Changes to a nanobody against an Alba-like domain protein

The target is the DNA/RNA-binding protein Alba-like domain-containing protein from candidate division MSBL1.

Target sequence: MEEIRIGEKSKGEYISAVLWAFRNSHDSVVVAGLGTRISKSFDIVGEVVETLDNVEKKNSETFEKEGVPGIRITLSKREVEK

Starting nanobody, numbered sequentially rather than by an antibody scheme: QVQLVESGGGSVQAGGSLRLSCAASGRTSSLKAMAWFRQAPGKERENVAVILLKLGLPYYAESVKGRFTISRDNAKNTVYLQMNSLKPEDTAVYYCAAADRVTDGFFSEDLYDYWGQGTQVTVSS

This is the structural model for those sequences.
Amino acid sequence: MEEIRIGEKSKGEYISAVLWAFRNSHDSVVVAGLGTRISKSFDIVGEVVETLDNVEKKNSETFEKEGVPGIRITLSKREVEK
Amino acid sequence: QVQLVESGGGSVQAGGSLRLSCAASGRTSSLKAMAWFRQAPGKERENVAVILLKLGLPYYAESVKGRFTISRDNAKNTVYLQMNSLKPEDTAVYYCAAADRVTDGFFSEDLYDYWGQGTQVTVSS
């Protein structure tokens, strides 16, 4: 399972990385964001799901690292026509 | 439906540049992606570049990366392919294609339901 950790790159660069990961990693991709990057992580996931007709948000899981909250958002391919 | 018309093809010396245009008309509001494909004689048609229309995100085949740029007119349903540093290997019929759905398979011609007639690009040594 591919994990993309959100940092300082542009939203478009992360969206492209997710699309590439699906092409190479098959079925699932995790988008992970720590602290102030949680909202950016949800923004990226929202755009990916809106852009790719065969991808959906499967779940999201919170975590904590040294007192700082984070999110792991799992995206999966779903069965769609073409 | 959607009609696609390519223009800008022609002959050029190696190292030169050409700019292709693709104008979309008809029911264009549902389009999510437009792309350029090319087919050289005796070869399979291959993806050259894709643009995802909502965010303007471009994607390129490795063989053209750094030399070709896909872009679009902000107010229009026109997509461009700027081709620089052309090589004889770039000689092909170039096709514009469009899709109203996008998947992780957006490099595959199977995603695209709307196609232009093609425009010839010839690059001589």
């Amino acid at each position: 399972m591919e994990e993309i950790r959100i940092g300082e790159k542009s939203k478009g660069e992360y969206i492209s990385a997710v699309l590439w990961a699906f092409r190479n990693s098959h079925d699932s991709v995790v988008v992970a964001g720590l602290g102030t990057r949680i909202s950016k992580s949800f923004d990226i996931v929202g755009e990916v799901v809106e852009t790719l007709d065969n991808v959906e948000k499967k779940n999201s899981e919170t975590f904590e690292k040294e007192g700082v909250p984070g999110i792991r958002i799992t995206l999966s391919k779903r069965e769609v026509e073409k | 439906q959607v009609q696609l018309v390519e223009s800008g093809g022609g002959s050029v010396q190696a190292g030169g540049s050409l700019r292709l245009s693709c104008a979309a008309s008809g029911r264009t509001s549902s389009l999510k992606a437009m792309a350029w494909f090319r087919q050289a004689p005796g070869k399979e048609r291959e993806n050259v570049a894709v643009i995802l229309l909502k965010l303007g995100l471009p994607y390129y085949a490795e063989s053209v990366k750094g030399r070709f740029t896909i872009s679009r007119d902000n107010a229009k349903n026109t997509v461009y392919l700027q081709m620089n540093s052309l090589k004889p290997e770039d000689t092909a019929v170039y096709y514009c294609a469009a899709a109203d759905r996008v998947t992780d398979g957006f490099f595959s011609e199977d995603l695209y339901d709307y196609w232009g007639q093609g425009t010839q690009v010839t690059v001589s040594s």

All structures here are computer models, and every outcome is predicted from them rather than measured.

1. We begin with p.Lys54Arg in CDR2 and p.Asp104His in CDR3. The binder's Lys54 forms salt bridges with the target's Glu47 and Glu50, while Asp104 rests against target Phe22 and Lys77, pairs with that lysine's charge and hydrogen-bonds to target Asn54. The design ranks lower, so the starting nanobody remains our reference. Arg54 bridges only to Glu47, and His104 keeps the hydrogen bond but loses the salt bridge. Either lost pairing could contribute.

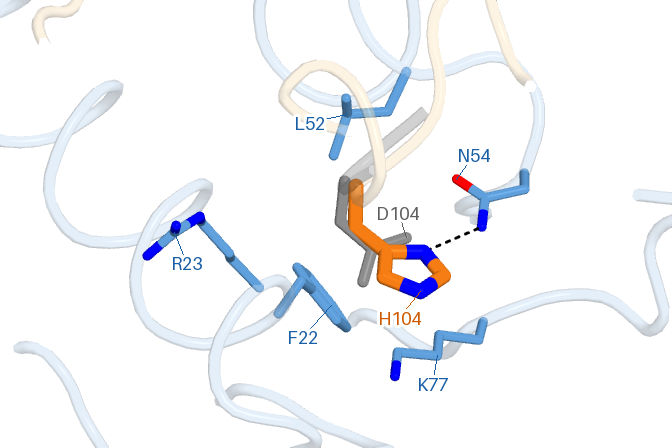
The p.Asp104His change near Phe22, Asn54 and Lys77, with the old side chain gray, the new one orange and target residues blue. Each close-up shows one of several predicted models, with close polar atoms joined by dashes; the text counts only contacts that most of the models share.

2. Next comes p.Asp110Glu, at a CDR3 residue with a backbone hydrogen bond to the target's Lys82. Predicted binding is about the same, and the reference stays. The longer Glu110 has no lasting contact with the target, suggesting that this bond matters little.

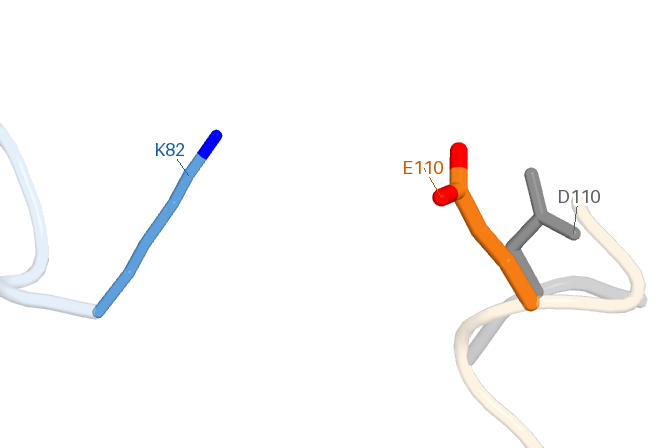
The p.Asp110Glu change beside target Lys82.

3. Now p.Leu57Ile accompanies p.Asp104His. Leu57, in CDR2, lies against the target's helical Gly12 and Ile15, and Asp104 holds target Asn54 and Lys77. Predicted binding is much weaker, and we keep neither change. The model cannot place the binder reliably, so we have no contacts to read. Isoleucine's branching near the backbone might compound the loss of the aspartate.

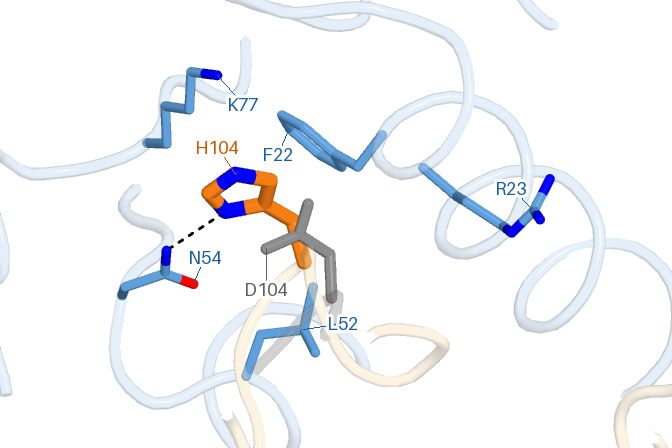
The p.Asp104His change with target Phe22, Asn54 and Lys77.

4. This design combines p.Leu57Met, at the contact with target Gly12 and Ile15, and p.Val102Asp, where CDR3 hydrogen-bonds through its backbone to target Asp53. It ranks about level with the reference, which stays. The binder, however, sits differently: Asp102 hydrogen-bonds to target Thr36 and leans on Arg37, while Met57 grazes Ile38. An acid beside Asp53 may discourage the original arrangement.

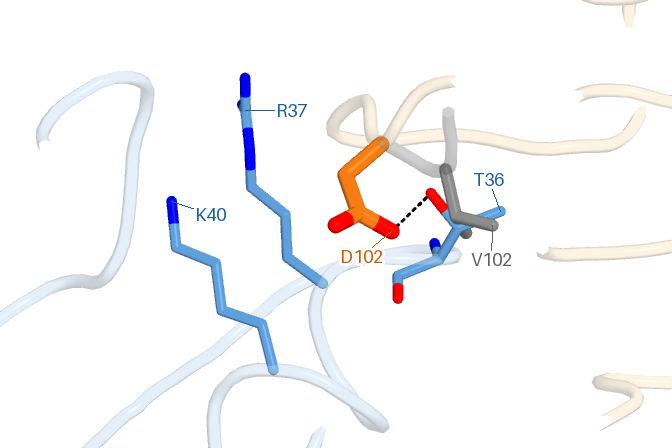
The p.Val102Asp change near target Thr36, Arg37 and Lys40, with the old binder laid onto the new pose.

5. With p.Arg101Ser we shorten a CDR3 side chain that lies against the target's Asp53. The change is computed to be neutral and is not retained. Ser101 hydrogen-bonds to Asp53, perhaps trading one modest interaction for another.

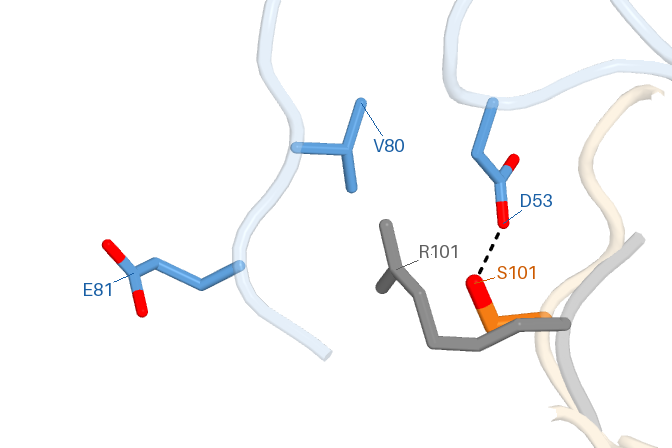
The p.Arg101Ser change with target Asp53, Val80 and Glu81.

6. Here p.Lys54Arg is paired with p.Phe107Met. Lys54 bridges to the target's Glu47 and Glu50, and Phe107, in CDR3, rests on target Arg23. The pair is computed to be favorable and becomes the reference. Arg54 keeps the Glu47 salt bridge and lies along Glu50, and Met107 still meets Arg23. These contacts do not explain the gain, and we cannot assign it to either change.

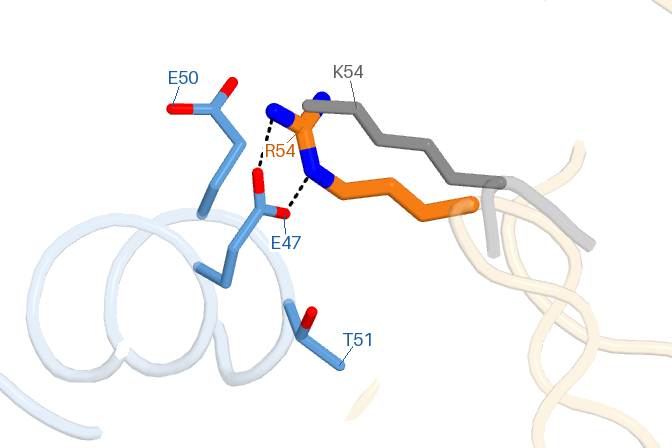
The p.Lys54Arg change with target Glu47, Glu50 and Thr51.

7. In CDR2 we make p.Leu52Gln and p.Leu55Val. The binder's Leu52 only brushes target Leu19 and Thr51, while Leu55 sits against target Glu47. The design ranks far lower and is set aside. No dependable placement emerges. A polar glutamine or a shorter, branched valine might disturb the loop's fit against the helices.

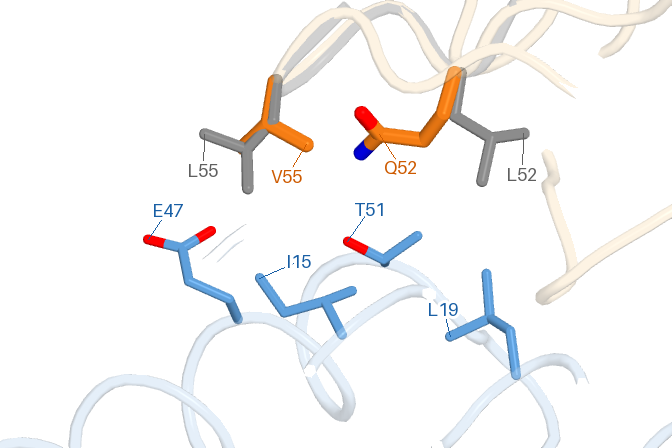
The p.Leu55Val and p.Leu52Gln changes near target Ile15, Leu19, Glu47 and Thr51, with the variant laid onto the earlier pose.

8. The same loop receives p.Leu55Asp and p.Leu57Phe, replacing leucines that touch the target's Glu47 and its Gly12 and Ile15, respectively. Predicted binding is far weaker, so the reference holds. The binder's position is again uncertain. Plausibly, Asp55 is repelled by Glu47, or the rigid ring at 57 crowds the helix.

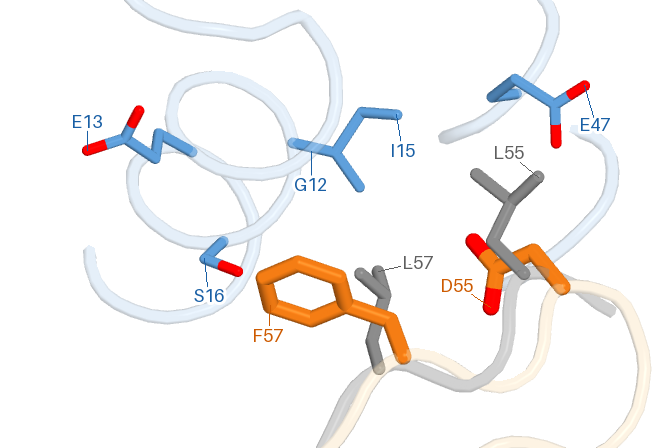
The p.Leu57Phe and p.Leu55Asp changes with target Gly12, Ile15 and Glu47.

9. We turn to p.Arg54Leu and p.Phe106Asn. Arg54 pairs with target Glu47, and Phe106, in CDR3, covers target Leu19 and Arg23. Together they are computed to be strongly unfavorable, and both are dropped. The model settles on no trustworthy complex. Losing a positive charge beside the glutamates and losing an aromatic surface are both possible causes.

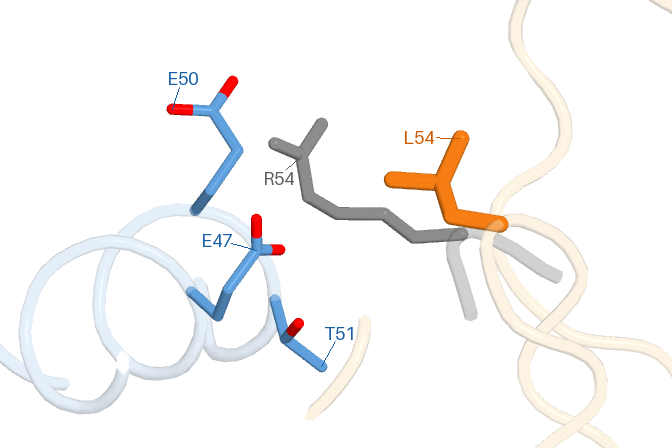
The p.Arg54Leu change near target Glu47, Glu50 and Thr51, with the variant laid onto the earlier pose.

10. A single change, p.Asp104Tyr, replaces the acid that touches target Phe22 and bonds to Asn54 and Lys77. It ranks far below the reference, which stays. Tyr104 touches the same residues but forms neither the hydrogen bond nor the salt bridge. Since this change stands alone, it is good evidence that ring contact cannot replace the aspartate's polar interactions.

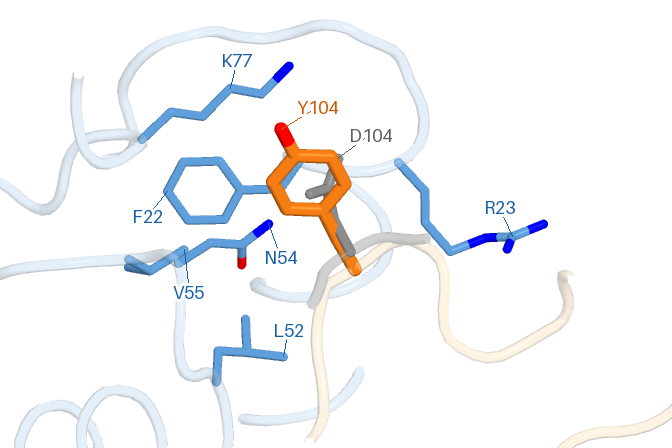
The p.Asp104Tyr change with target Phe22, Asn54 and Lys77.

11. Late in CDR3 we try p.Asp110Glu and p.Asp113Leu. Asp110 now only skims the target's Lys82, whereas Asp113 forms a salt bridge with it. Predicted binding is essentially unchanged, as is the reference. Neither new residue stays in contact with the target. Lys82 ends the target chain and may be too mobile for its salt bridge to be worth much.

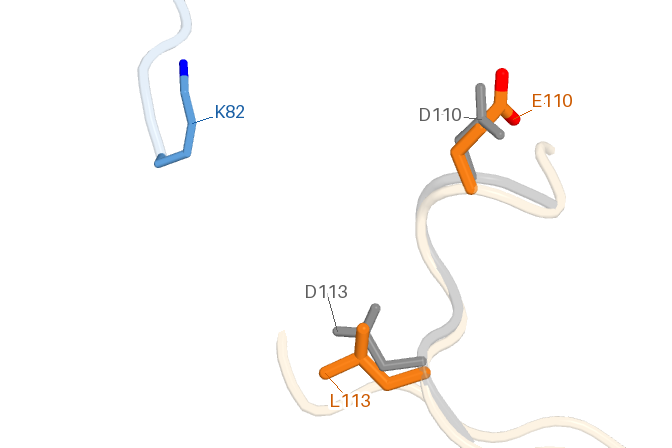
The p.Asp113Leu and p.Asp110Glu changes beside target Lys82.

12. Now p.Asp104Tyr comes with p.Gly105Leu. Asp104 bonds to target Asn54 and Lys77, while its neighbor Gly105 makes no regular contact. The design ranks lower and is not kept. Tyr104 again touches Phe22, Asn54 and Lys77 without the polar bonds, the likely cost. Leu105 gains no lasting contact, so the contacts leave unexplained why this drop is smaller than with tyrosine alone.

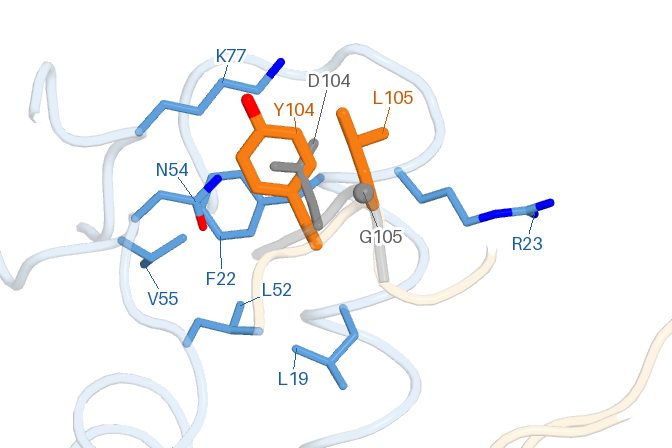
The p.Asp104Tyr and p.Gly105Leu changes with target Leu19, Phe22, Asn54 and Lys77.

13. We combine p.Val102Gly with the reversion p.Met107Phe. Val102 uses its backbone to bond to target Asp53, and Met107 rests on target Arg23. Predicted binding is weaker, and the reference stands. Gly102 preserves the backbone bonds, and Phe107 touches target Trp20 as well as Arg23. Glycine may loosen the loop, or methionine may suit position 107 better, which would also fit design 6.

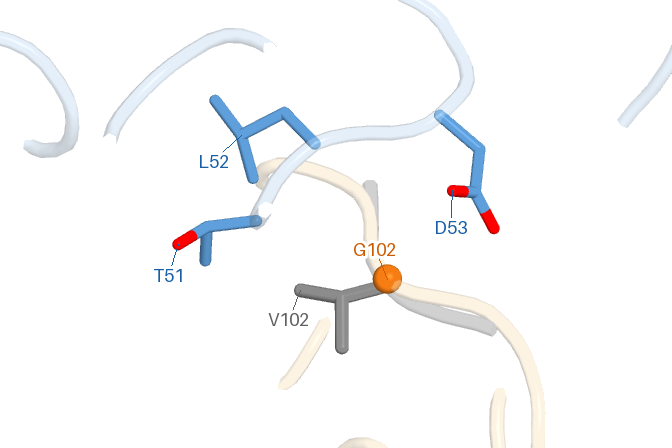
The p.Val102Gly change with target Thr51, Leu52 and Asp53.

14. The change p.Asp110Ser removes an acid in only faint contact with the target's Lys82. The ranking hardly moves, and we keep the reference. Ser110 has no consistent target contact. Like the glutamate before it, serine suggests that this position is peripheral.

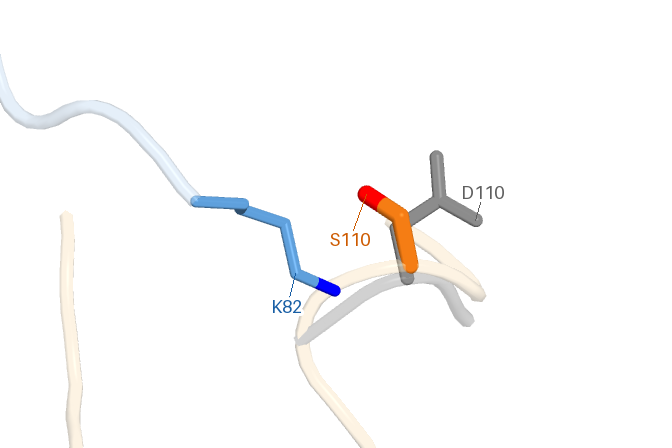
The p.Asp110Ser change beside target Lys82.

15. Next is p.Arg101Ile. In the current reference, Arg101 lies against the target's Lys82, putting like charges close together. Predicted binding is stronger, and this becomes the reference. Ile101 nestles against target Asp53 and Lys82. Elsewhere, binder Lys32 in CDR1 gains a hydrogen bond to Glu50's backbone and Arg54 a salt bridge with Glu50, while binder Tyr59 leaves target Ser16. Relief of repulsion probably helps, but serine was neutral on the starting binder, so nonpolar bulk may matter too.

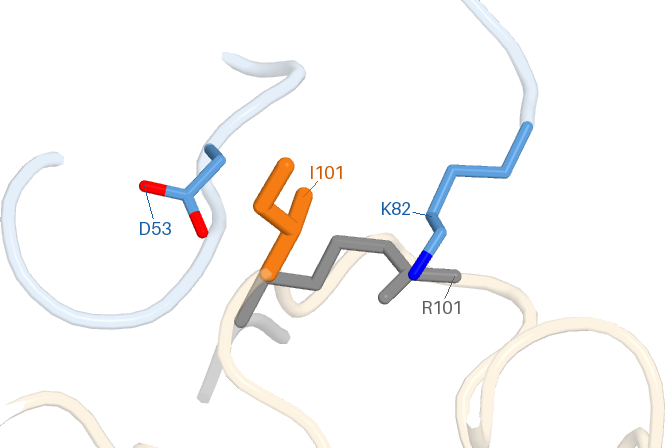
The p.Arg101Ile change with target Asp53 and Lys82.

16. This design carries p.Asp104Met and p.Leu111Arg, both in CDR3. Asp104 bonds to target Asn54 and Lys77 and touches Phe22 and Arg23, while Leu111 has a backbone hydrogen bond to target Lys82. The pair is computed to be highly unfavorable and is discarded. Met104 contacts target Phe22, Arg23, Leu52 and Val55 without polar bonds, and Arg111 loses touch with the target. The missing aspartate is a likely cause, though the arginine may add to it.

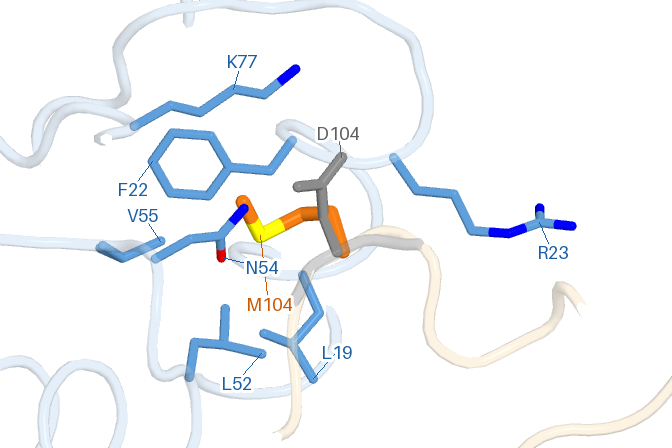
The p.Asp104Met change with target Phe22, Leu52, Asn54, Val55 and Lys77.

17. We now make p.Leu55Gln and p.Asp100Glu. Leu55 lies against the target's Ile15 and Glu47, and Asp100, in CDR3, just reaches target Asp53. The design ranks alongside the reference without replacing it. Gln55 hydrogen-bonds to Glu47, Glu100 remains marginal, and Arg54 loses its bridge to Glu50. The new bond may offset lost contacts, suggesting that position 55 can accept a neutral polar side chain.

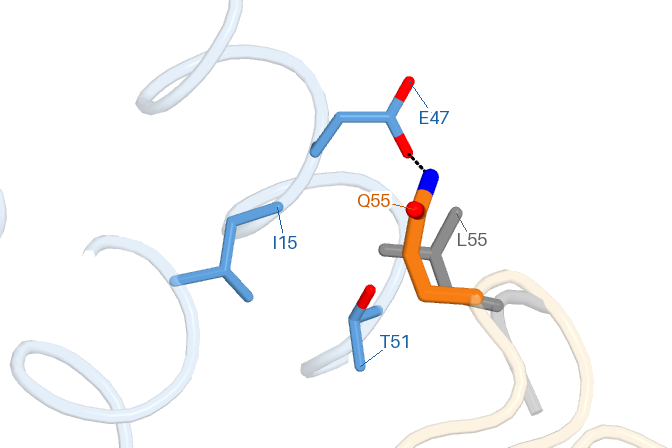
The p.Leu55Gln change with target Ile15, Glu47 and Thr51.

18. Here are p.Ile101Gly and p.Asp104Phe. Ile101 touches target Asp53 and Lys82, and Asp104 bonds to target Asn54 and Lys77. Predicted binding is much weaker, and neither change survives. Gly101 scarcely reaches Asp53. Phe104 spreads over target Phe22, Leu52, Asn54, Val55 and Lys77, with a backbone hydrogen bond to Arg23 but no salt bridge. Both the lost bulk at 101 and the lost charge at 104 probably count.

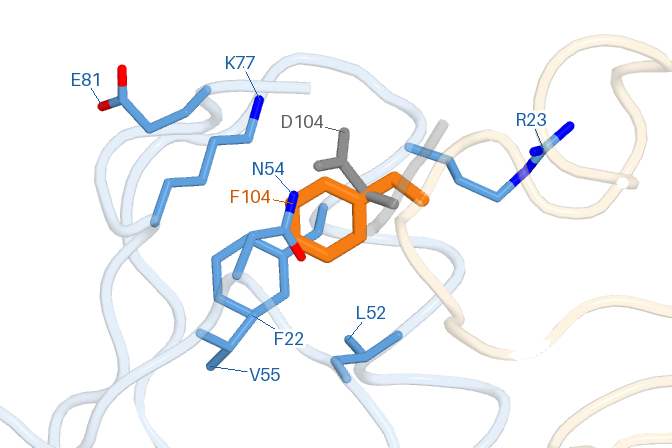
The p.Asp104Phe change with target Phe22, Arg23, Asn54 and Lys77.

19. We pair p.Leu57Met with p.Ile101Phe. Leu57 now only grazes the target's Ile15, Ser16 and Leu19, and Ile101 meets target Asp53 and Lys82. The design ranks higher and becomes the reference. Met57 settles against those same helical residues, while Phe101 adds target Val80 to its contacts. Both seem to fill space better, though we cannot separate their contributions.

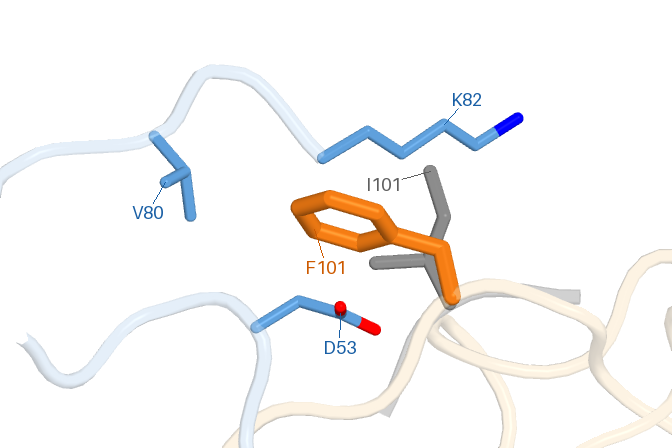
The p.Ile101Phe change with target Asp53, Val80 and Lys82.

Design 19 is the best overall, ranking far above the start with a confidently modeled interface. It carries p.Lys54Arg, p.Leu57Met, p.Arg101Phe and p.Phe107Met.

Final sequence: QVQLVESGGGSVQAGGSLRLSCAASGRTSSLKAMAWFRQAPGKERENVAVILLRLGMPYYAESVKGRFTISRDNAKNTVYLQMNSLKPEDTAVYYCAAADFVTDGFMSEDLYDYWGQGTQVTVSS

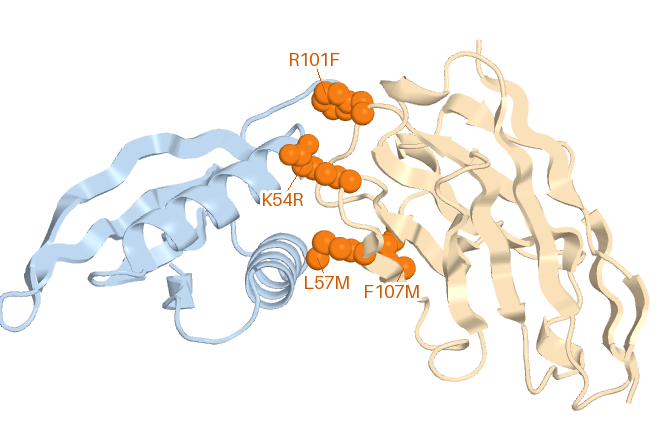
The whole final complex, with the target pale blue, the binder pale orange and side chains that differ from the start as orange spheres.

So what does this target want? Most clearly, the predictions favor aspartate at binder position 104, pairing with Lys77 on a target strand and hydrogen-bonding to the target's loop residue Asn54. Every design with histidine, tyrosine, methionine or phenylalanine there ranks lower. Nearby, the backbone of binder Val102 and the side chain of binder Lys32 hold target Asp53. At binder position 101, the models prefer a bulky nonpolar residue against target Asp53, Val80 and Lys82 to a positive charge.

Along the target's helices, the favored design places a positive side chain at binder position 54 facing Glu47 and Glu50, leucine at 55 against Ile15 and Glu47, and flexible methionine at 57 against Ile15, Ser16 and Leu19. Binder Tyr59 and Phe106 cover target Arg23. Methionine is retained at 107, although it is not among the main final contacts.

On evidence from paired changes only, the predictions argue against leucine at binder position 54, aspartate or valine at 55, isoleucine or phenylalanine at 57, glutamine at 52, asparagine at 106 and glycine at 101 or 102. Binder positions 110 and 113, near the target's terminal lysine, appear largely indifferent to the changes tried.